# Designing a minibinder against a DUF1987 domain

A tyrosine sits on a helix of this target, a DUF1987 domain-containing protein from a Bacteroidales bacterium, offering both an aromatic face and a polar hydroxyl. Around it, the site mixes hydrophobic side chains with lysines and glutamates. Every structure and every change in binding described here comes from computation, and none from measurement.

Target sequence: MKDLRIEGTKYTPEIIFDCTNKHFSISGNSRPENADAFFKEVFNWFEINGEEVMKLDAVGLIIDLEYFNSSSSKQILNILYKLEYLNPNNTVIKWYYDDEDEEILDAGKEFEEVTSLSFEFHKKR

Starting binder, 64 residues: NDEDEEEDAALVKEFLEKYDAIVASGKRDKATRRKLLRLLKDTRRRVKNPEVFQKLFDKAMSYV

Co-folded model of the target and the binder:
Amino acid sequence: MKDLRIEGTKYTPEIIFDCTNKHFSISGNSRPENADAFFKEVFNWFEINGEEVMKLDAVGLIIDLEYFNSSSSKQILNILYKLEYLNPNNTVIKWYYDDEDEEILDAGKEFEEVTSLSFEFHKKR
Amino acid sequence: NDEDEEEDAALVKEFLEKYDAIVASGKRDKATRRKLLRLLKDTRRRVKNPEVFQKLFDKAMSYV
């Protein structure tokens, strides 16, 4: 079993998917020039590690993005659907938002509406 | 298997009929987006083959 560790940049998020330590996070900013290309590594990780994700008794995916564009929004929703397929009953989406950023909160509420996953909304200072 | 493929094929036909009805107005407003996302949610629960669902997802998200 291999973890996924992508270092964040000014334009692309940090991504950590670690089944051993049960730590799953996407954080920072997401405006890659090619969202399909950037997120391909994430979906390849699910292909390789899907069975291990199915066996987890808890998946808490932290979403802590200050900004993401529409192409990233599609990819994030696709990741949520992957988790819904693999481990619907043990997955909780921990959605972080800044009180001043209505767009981030609204996006999280939309994703909650269109998935069957449990969400926790965590207000930043 | 052939039963899963037939079930998914029927779901694809049902999705496309509802999709066509939703996009018939040509509107790209928030209400239309919500209808398409809800259609995706309902279809996601029922489709057996993830690759089949992925194609429907890509189609709906290309409109919105």

The binder meets the site with its second and third helices. Helix 2 runs past the target's Glu110, Glu113 and Val114 and reaches its Tyr81, while helix 3 faces the target's Lys74, Leu77, Asn78 and Tyr81. Each mutant is made from, and compared with, the running best, which at first is the starting design.

## p.Ala31Lys

The binder's Ala31, in helix 2, has no lasting contact with the target. What does a long, positively charged lysine do here?

Result: Predicted affinity is essentially unchanged, and the starting design stays. Lys31 finds no steady partner either, so its charge probably just faces solvent.

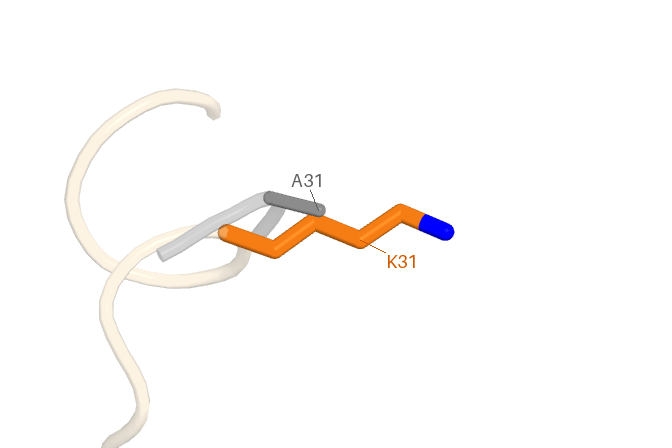
Close-up of p.Ala31Lys, with the old side chain gray and the new one orange; target residues, blue in these views, are too distant to appear. In every panel, a dashed line is a polar contact in that particular model; the discussion ignores those that don't recur across predictions.

## p.Leu37Ile

The binder's Leu37, in helix 2, rests against the target's Glu110 and Val114. Can its isomer take its place?

Result: The mutant is expected to be a far weaker binder and is dropped. It has no reliably modelled position on the target, so its contacts cannot be read. Isoleucine branches closer to the backbone and suits helices less well, either of which might spoil a close fit.

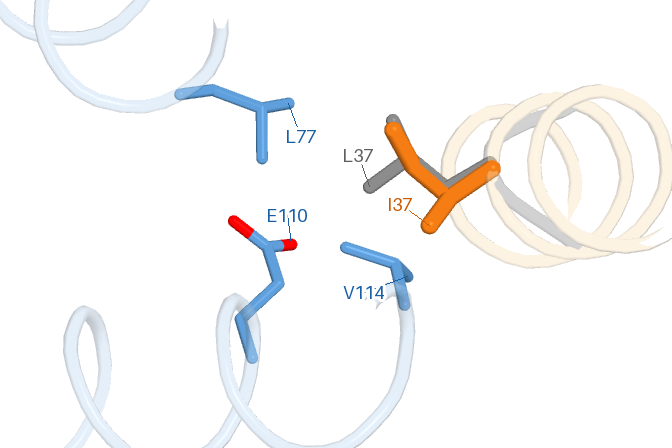
p.Leu37Ile overlaid on the running best's pose, with target Leu77, Glu110 and Val114.

## p.Arg44Tyr

The binder's Arg44, in helix 2, lies against the target's Tyr81 and hydrogen bonds to its backbone. How does an aromatic ring with a hydroxyl compare?

Result: Predicted affinity is about level, so Arg44 stays. Tyr44 touches the target's Tyr81 and Glu84 and hydrogen bonds to the backbone of Tyr85, while the binder's Gln54 gains a hydrogen bond to the target's Lys82. These gains may simply balance what the arginine provided.

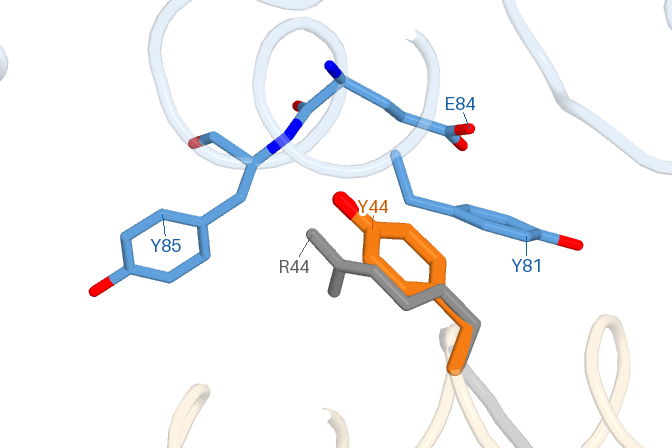
p.Arg44Tyr beside target Tyr81, Glu84 and Tyr85.

## p.Arg38Tyr

The binder's Arg38, in helix 2, forms a salt bridge with the target's Glu113. What follows when tyrosine replaces the charged partner?

Result: This mutant is predicted to bind more tightly and becomes the running best. Tyr38 hydrogen bonds to Glu113 and also lies against it, and the bond between binder Gln54 and target Lys82 appears again. Exposed salt bridges often contribute little, so a stiffer side chain offering both surface and a hydrogen bond plausibly does more.

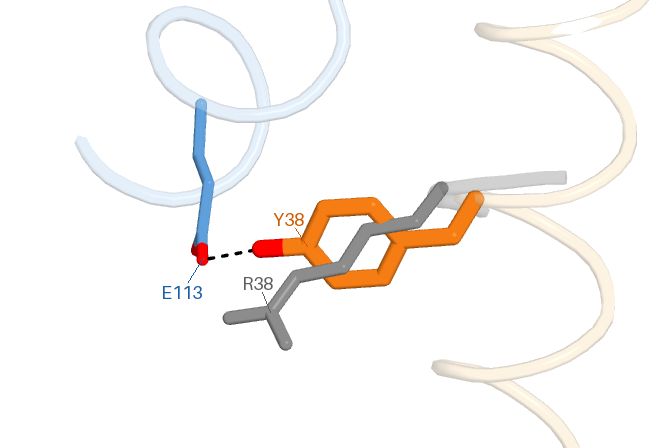
p.Arg38Tyr beside target Glu113.

## p.Phe57Leu

In the running best, which now carries Tyr38, Phe57 of helix 3 nestles among the target's Leu77, Asn78 and Tyr81. How does a smaller hydrophobic side chain fare?

Result: The substitution is predicted to impair binding, and Phe57 stays. Leu57 only grazes those residues. The binder's Arg44 and Pro50 lose touch with the target's Tyr85, and its Gln54 loses the bond to Lys82. New salt bridges, from binder Lys30 to target Asp106 and binder Arg44 to target Glu84, apparently cannot replace the ring's broad surface.

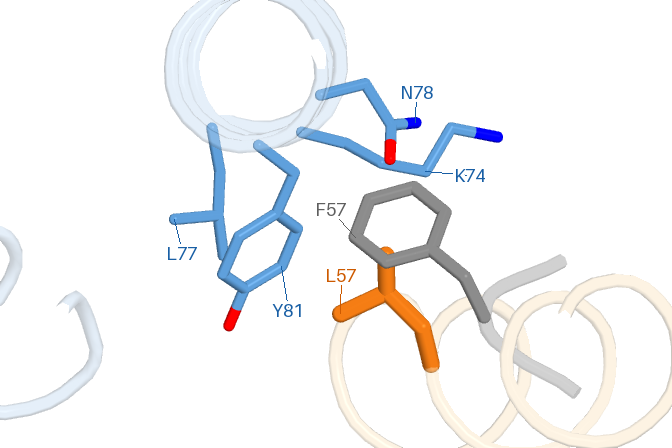
p.Phe57Leu with target Lys74, Leu77, Asn78 and Tyr81.

## p.Met61Gln

The binder's Met61, in helix 3, leans on the target's Lys74 and hydrogen bonds to it through its own backbone. What happens with a polar side chain of similar length?

Result: Predicted affinity is much lower, and the mutant is set aside. No dependable bound arrangement emerges. Methionine probably covers the hydrocarbon stem of Lys74, a job for which a water-loving amide is poorly suited.

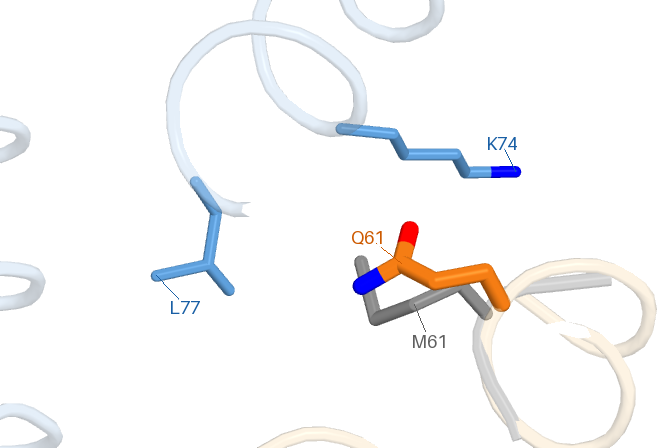
p.Met61Gln superimposed on the running best's pose, with target Lys74 and Leu77.

## p.Phe53Val

The binder's Phe53, in helix 3, sits against the target's Tyr81. What is the effect of a compact valine?

Result: The substitution is computed to be unfavorable and is not kept. Val53 makes no persistent contact with the target, probably because it is too short to reach Tyr81. The binder's Arg44 also gives up the target's Tyr85 and forms a salt bridge with Glu84.

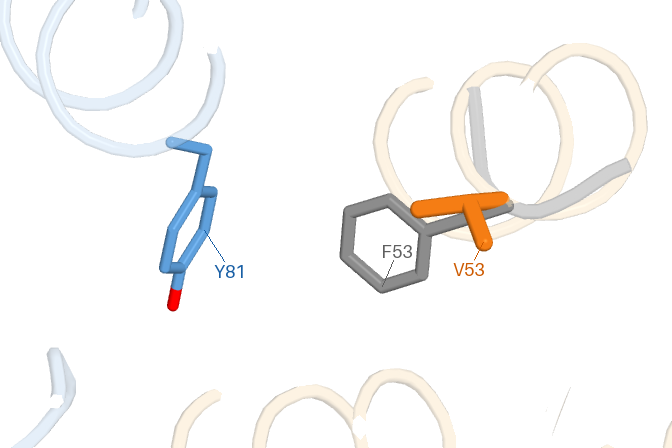
p.Phe53Val beside target Tyr81.

## p.Met61Glu

The binder's Met61 lies along the target's positively charged Lys74. What does a negative charge do in its place?

Result: The mutant is predicted to bind far more weakly, so Met61 stays. Its placement on the target is too uncertain to show any salt bridge. As with glutamine, the likely cost is lost hydrophobic contact, which an opposite charge nearby does not repay.

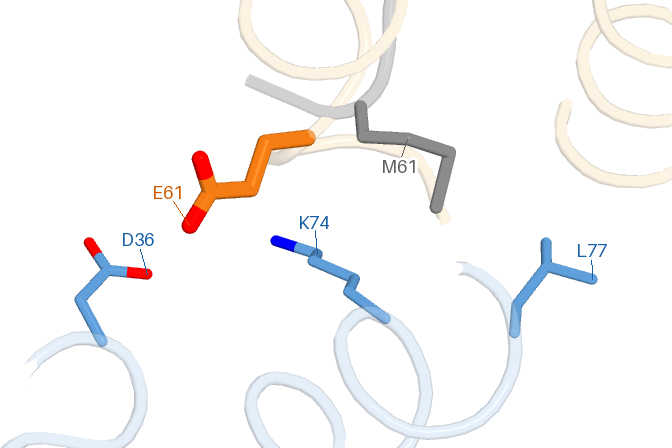
p.Met61Glu with target Asp36, Lys74 and Leu77.

## p.Arg34Phe

In the running best, Arg34 of helix 2 makes a salt bridge with the target's Glu113. How does phenylalanine do at this position?

Result: This mutant is expected to be a weaker binder and is not carried forward. Phe34 settles against the target's Glu110, and binder Arg44 gains contact with target Glu84, but the salt bridge is gone. Unlike Tyr38, this ring has no hydroxyl to offer a carboxylate, which may explain the difference.

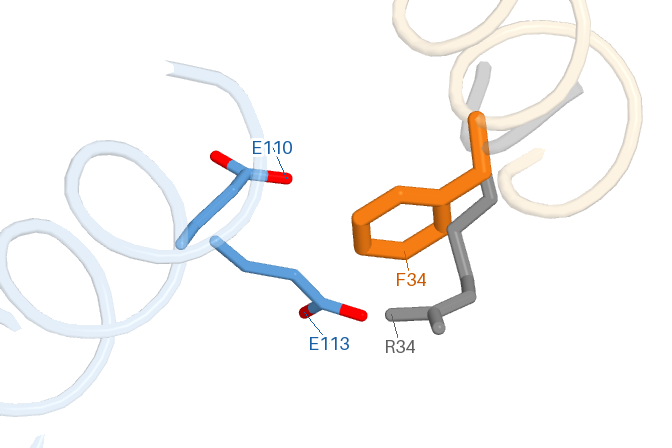
p.Arg34Phe with target Glu110 and Glu113.

## p.Leu40Phe

The binder's Leu40, in helix 2, only brushes the target's Tyr81. What comes of a larger, aromatic side chain?

Result: The substitution is computed to be strongly unfavorable, and Leu40 stays. The modelled complex is too doubtful for contacts to explain why. The ring may crowd the interface or the binder's own helices, since light contact need not mean spare room.

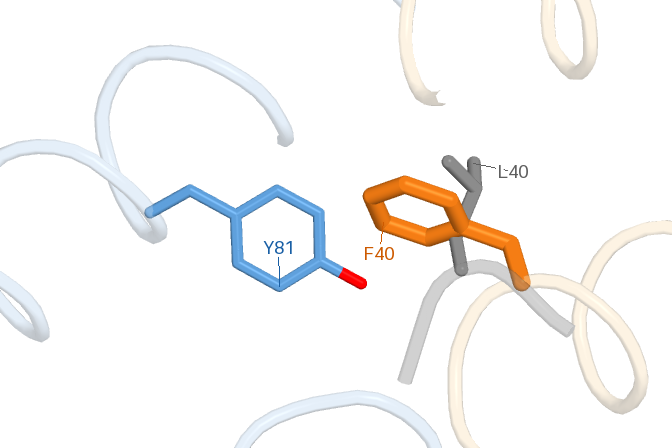
p.Leu40Phe beside target Tyr81.

## p.Arg44Phe

In the running best, Arg44 touches the target's Tyr81 and Tyr85. What does a wholly nonpolar ring do here?

Result: Predicted affinity is much higher, and this mutant, carrying Tyr38 and Phe44, becomes the running best. Phe44 lies against the target's Tyr81, Glu84 and Tyr85, plausibly burying hydrophobic surface between the tyrosines.

A ring alone cannot be the whole explanation, because tyrosine made no clear difference. Its hydroxyl may be costly to bury or may shift the ring. However, tyrosine was tried before Tyr38 was present, so the comparison is imperfect.

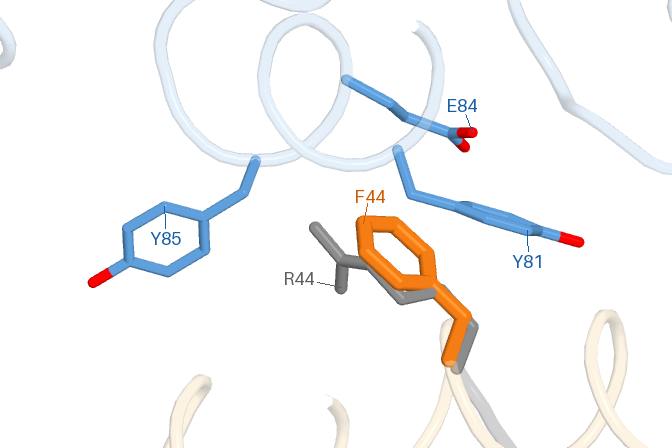
p.Arg44Phe with target Tyr81, Glu84 and Tyr85.

## p.Asp20Asn

The binder's Asp20, in helix 1, has no regular partner on the target. Does removing its negative charge matter?

Result: Binding is predicted to stay much the same, and Asp20 is retained. Asn20 also stays clear of the target, so the charge here seems to have little bearing on the interface.

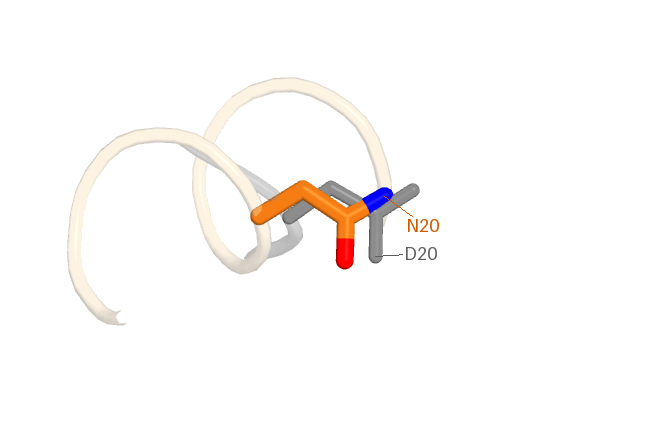
p.Asp20Asn, with no target residue near enough to draw.

## p.Lys59Thr

The binder's Lys59 sits in helix 3 without steadily touching the target. What does a short, uncharged threonine change?

Result: The substitution is computed to be about neutral and is not adopted. Thr59 makes no lasting contact. The target's Lys74 gains a hydrogen bond to the backbone of binder Met61 and loses contact with binder Phe57, small shifts that may cancel.

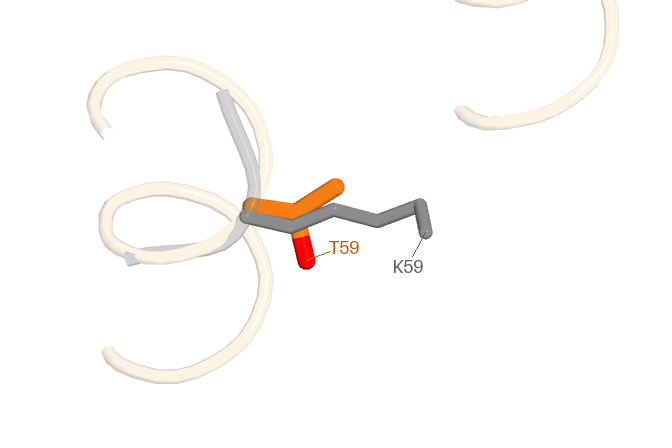
p.Lys59Thr, with no target residue in drawing range.

## p.Thr32Val

The binder's Thr32, in helix 2, makes no consistent contact with the target. What if its hydroxyl becomes a methyl group?

Result: Predicted affinity hardly moves, and the running best stands. Val32 does not engage the target either, so its extra hydrophobicity presumably buries nothing at the interface.

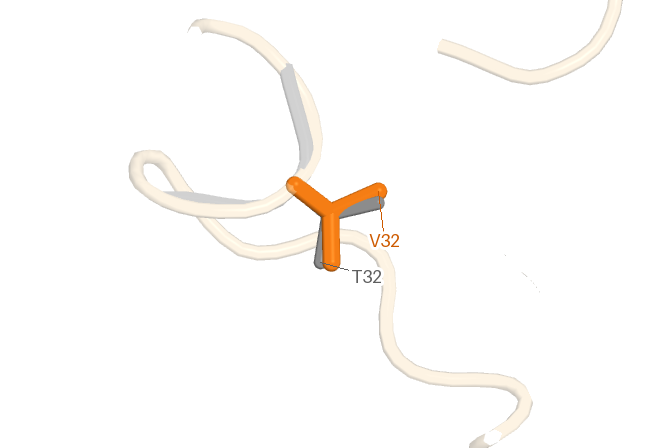
p.Thr32Val, with no target residue close enough to show.

## p.Met61Arg

In the running best, Met61 rests on the target's Lys74 and Leu77. How does arginine, with a hydrocarbon stem and a charged tip, compare?

Result: The mutant is predicted to bind much more weakly and is discarded. No trustworthy bound structure emerges. Repulsion from Lys74 could contribute, but neutral, negative and positive replacements all carry large predicted losses. The simplest inference is that this spot needs a nonpolar side chain.

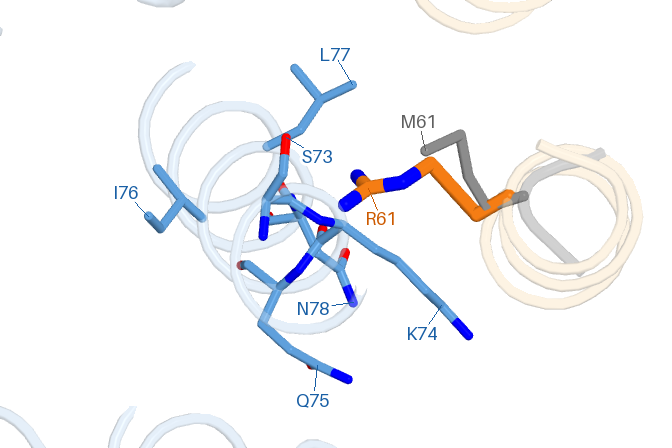
p.Met61Arg placed on the running best's pose, with target Ser73, Lys74, Gln75, Ile76, Leu77 and Asn78.

## p.Gln54Tyr

The binder's Gln54, in helix 3, hydrogen bonds to the target's Asn78 and Lys82. What does tyrosine make of these neighbors?

Result: The substitution is predicted to impair binding, so Gln54 stays. Tyr54 lies against Lys82, but the hydrogen bonds are lost. A flexible amide can both donate and accept, and probably reaches partners that a rigidly held hydroxyl cannot.

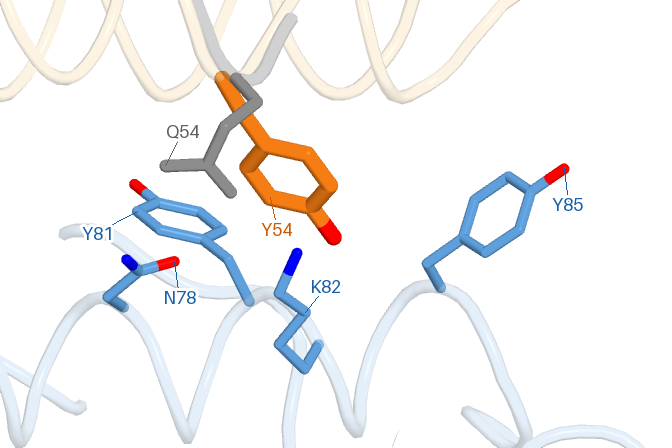
p.Gln54Tyr with target Asn78, Tyr81, Lys82 and Tyr85.

## p.Glu51Asp

The binder's Glu51, in helix 3, has no stable contact with the target. What is the effect of shortening it while keeping the charge?

Result: The mutant is expected to bind about equally well, and Glu51 is kept. Asp51 likewise finds no partner, which probably makes its length unimportant.

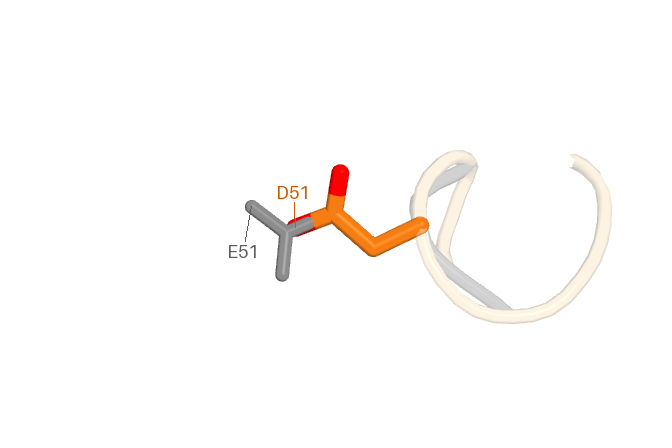
p.Glu51Asp, with no target residue near enough to appear.

## What this target wants from a binder

The best design overall is p.Arg38Tyr/p.Arg44Phe. It is expected to be a far stronger binder than the starting design, and its interface is modelled with confidence.

Final sequence: NDEDEEEDAALVKEFLEKYDAIVASGKRDKATRRKLLYLLKDTFRRVKNPEVFQKLFDKAMSYV

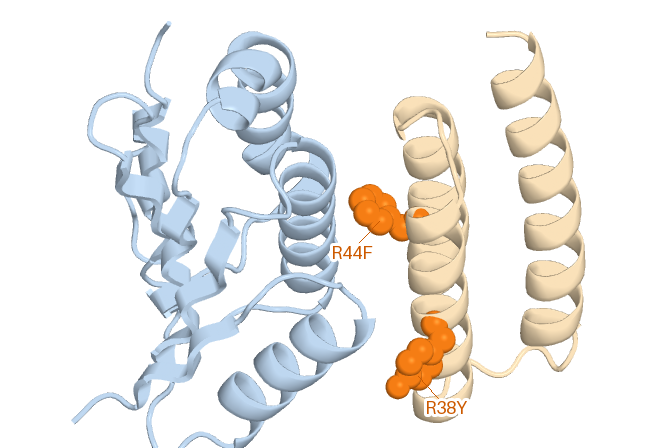
The whole final complex, with the target pale blue, the binder pale orange and the substituted side chains, Tyr38 and Phe44, as orange spheres.

The predictions favor phenylalanines around the target's Tyr81. The binder's Phe44 also reaches the target's Glu84 and Tyr85, Phe53 meets Tyr81 itself, and Phe57 extends across Lys74, Leu77 and Asn78. They also favor nonpolar Met61 against the target's Lys74 and Leu77, and leucine at 37 against its Glu110 and Val114.

At the polar parts of the site, the predictions favor side chains that can pair with the target: Arg34 and Tyr38 for its Glu113, and Gln54 for its Asn78 and Lys82. The modelled interface also includes salt bridging from binder Arg33 to target Glu110, a hydrogen bond from binder Lys41 to the backbone of target Glu113, and binder Pro50 against target Tyr85, though these positions are untested.

The largest predicted penalties come from polar or charged residues at binder position 61, isoleucine at 37 and phenylalanine at 40. The predictions also argue against shrinking Phe53 or Phe57, and against rings that break the polar pairings at 34 or 54. The substitutions tried at 20, 31, 32, 51 and 59, none of which steadily touches the target, leave predicted binding about where it is.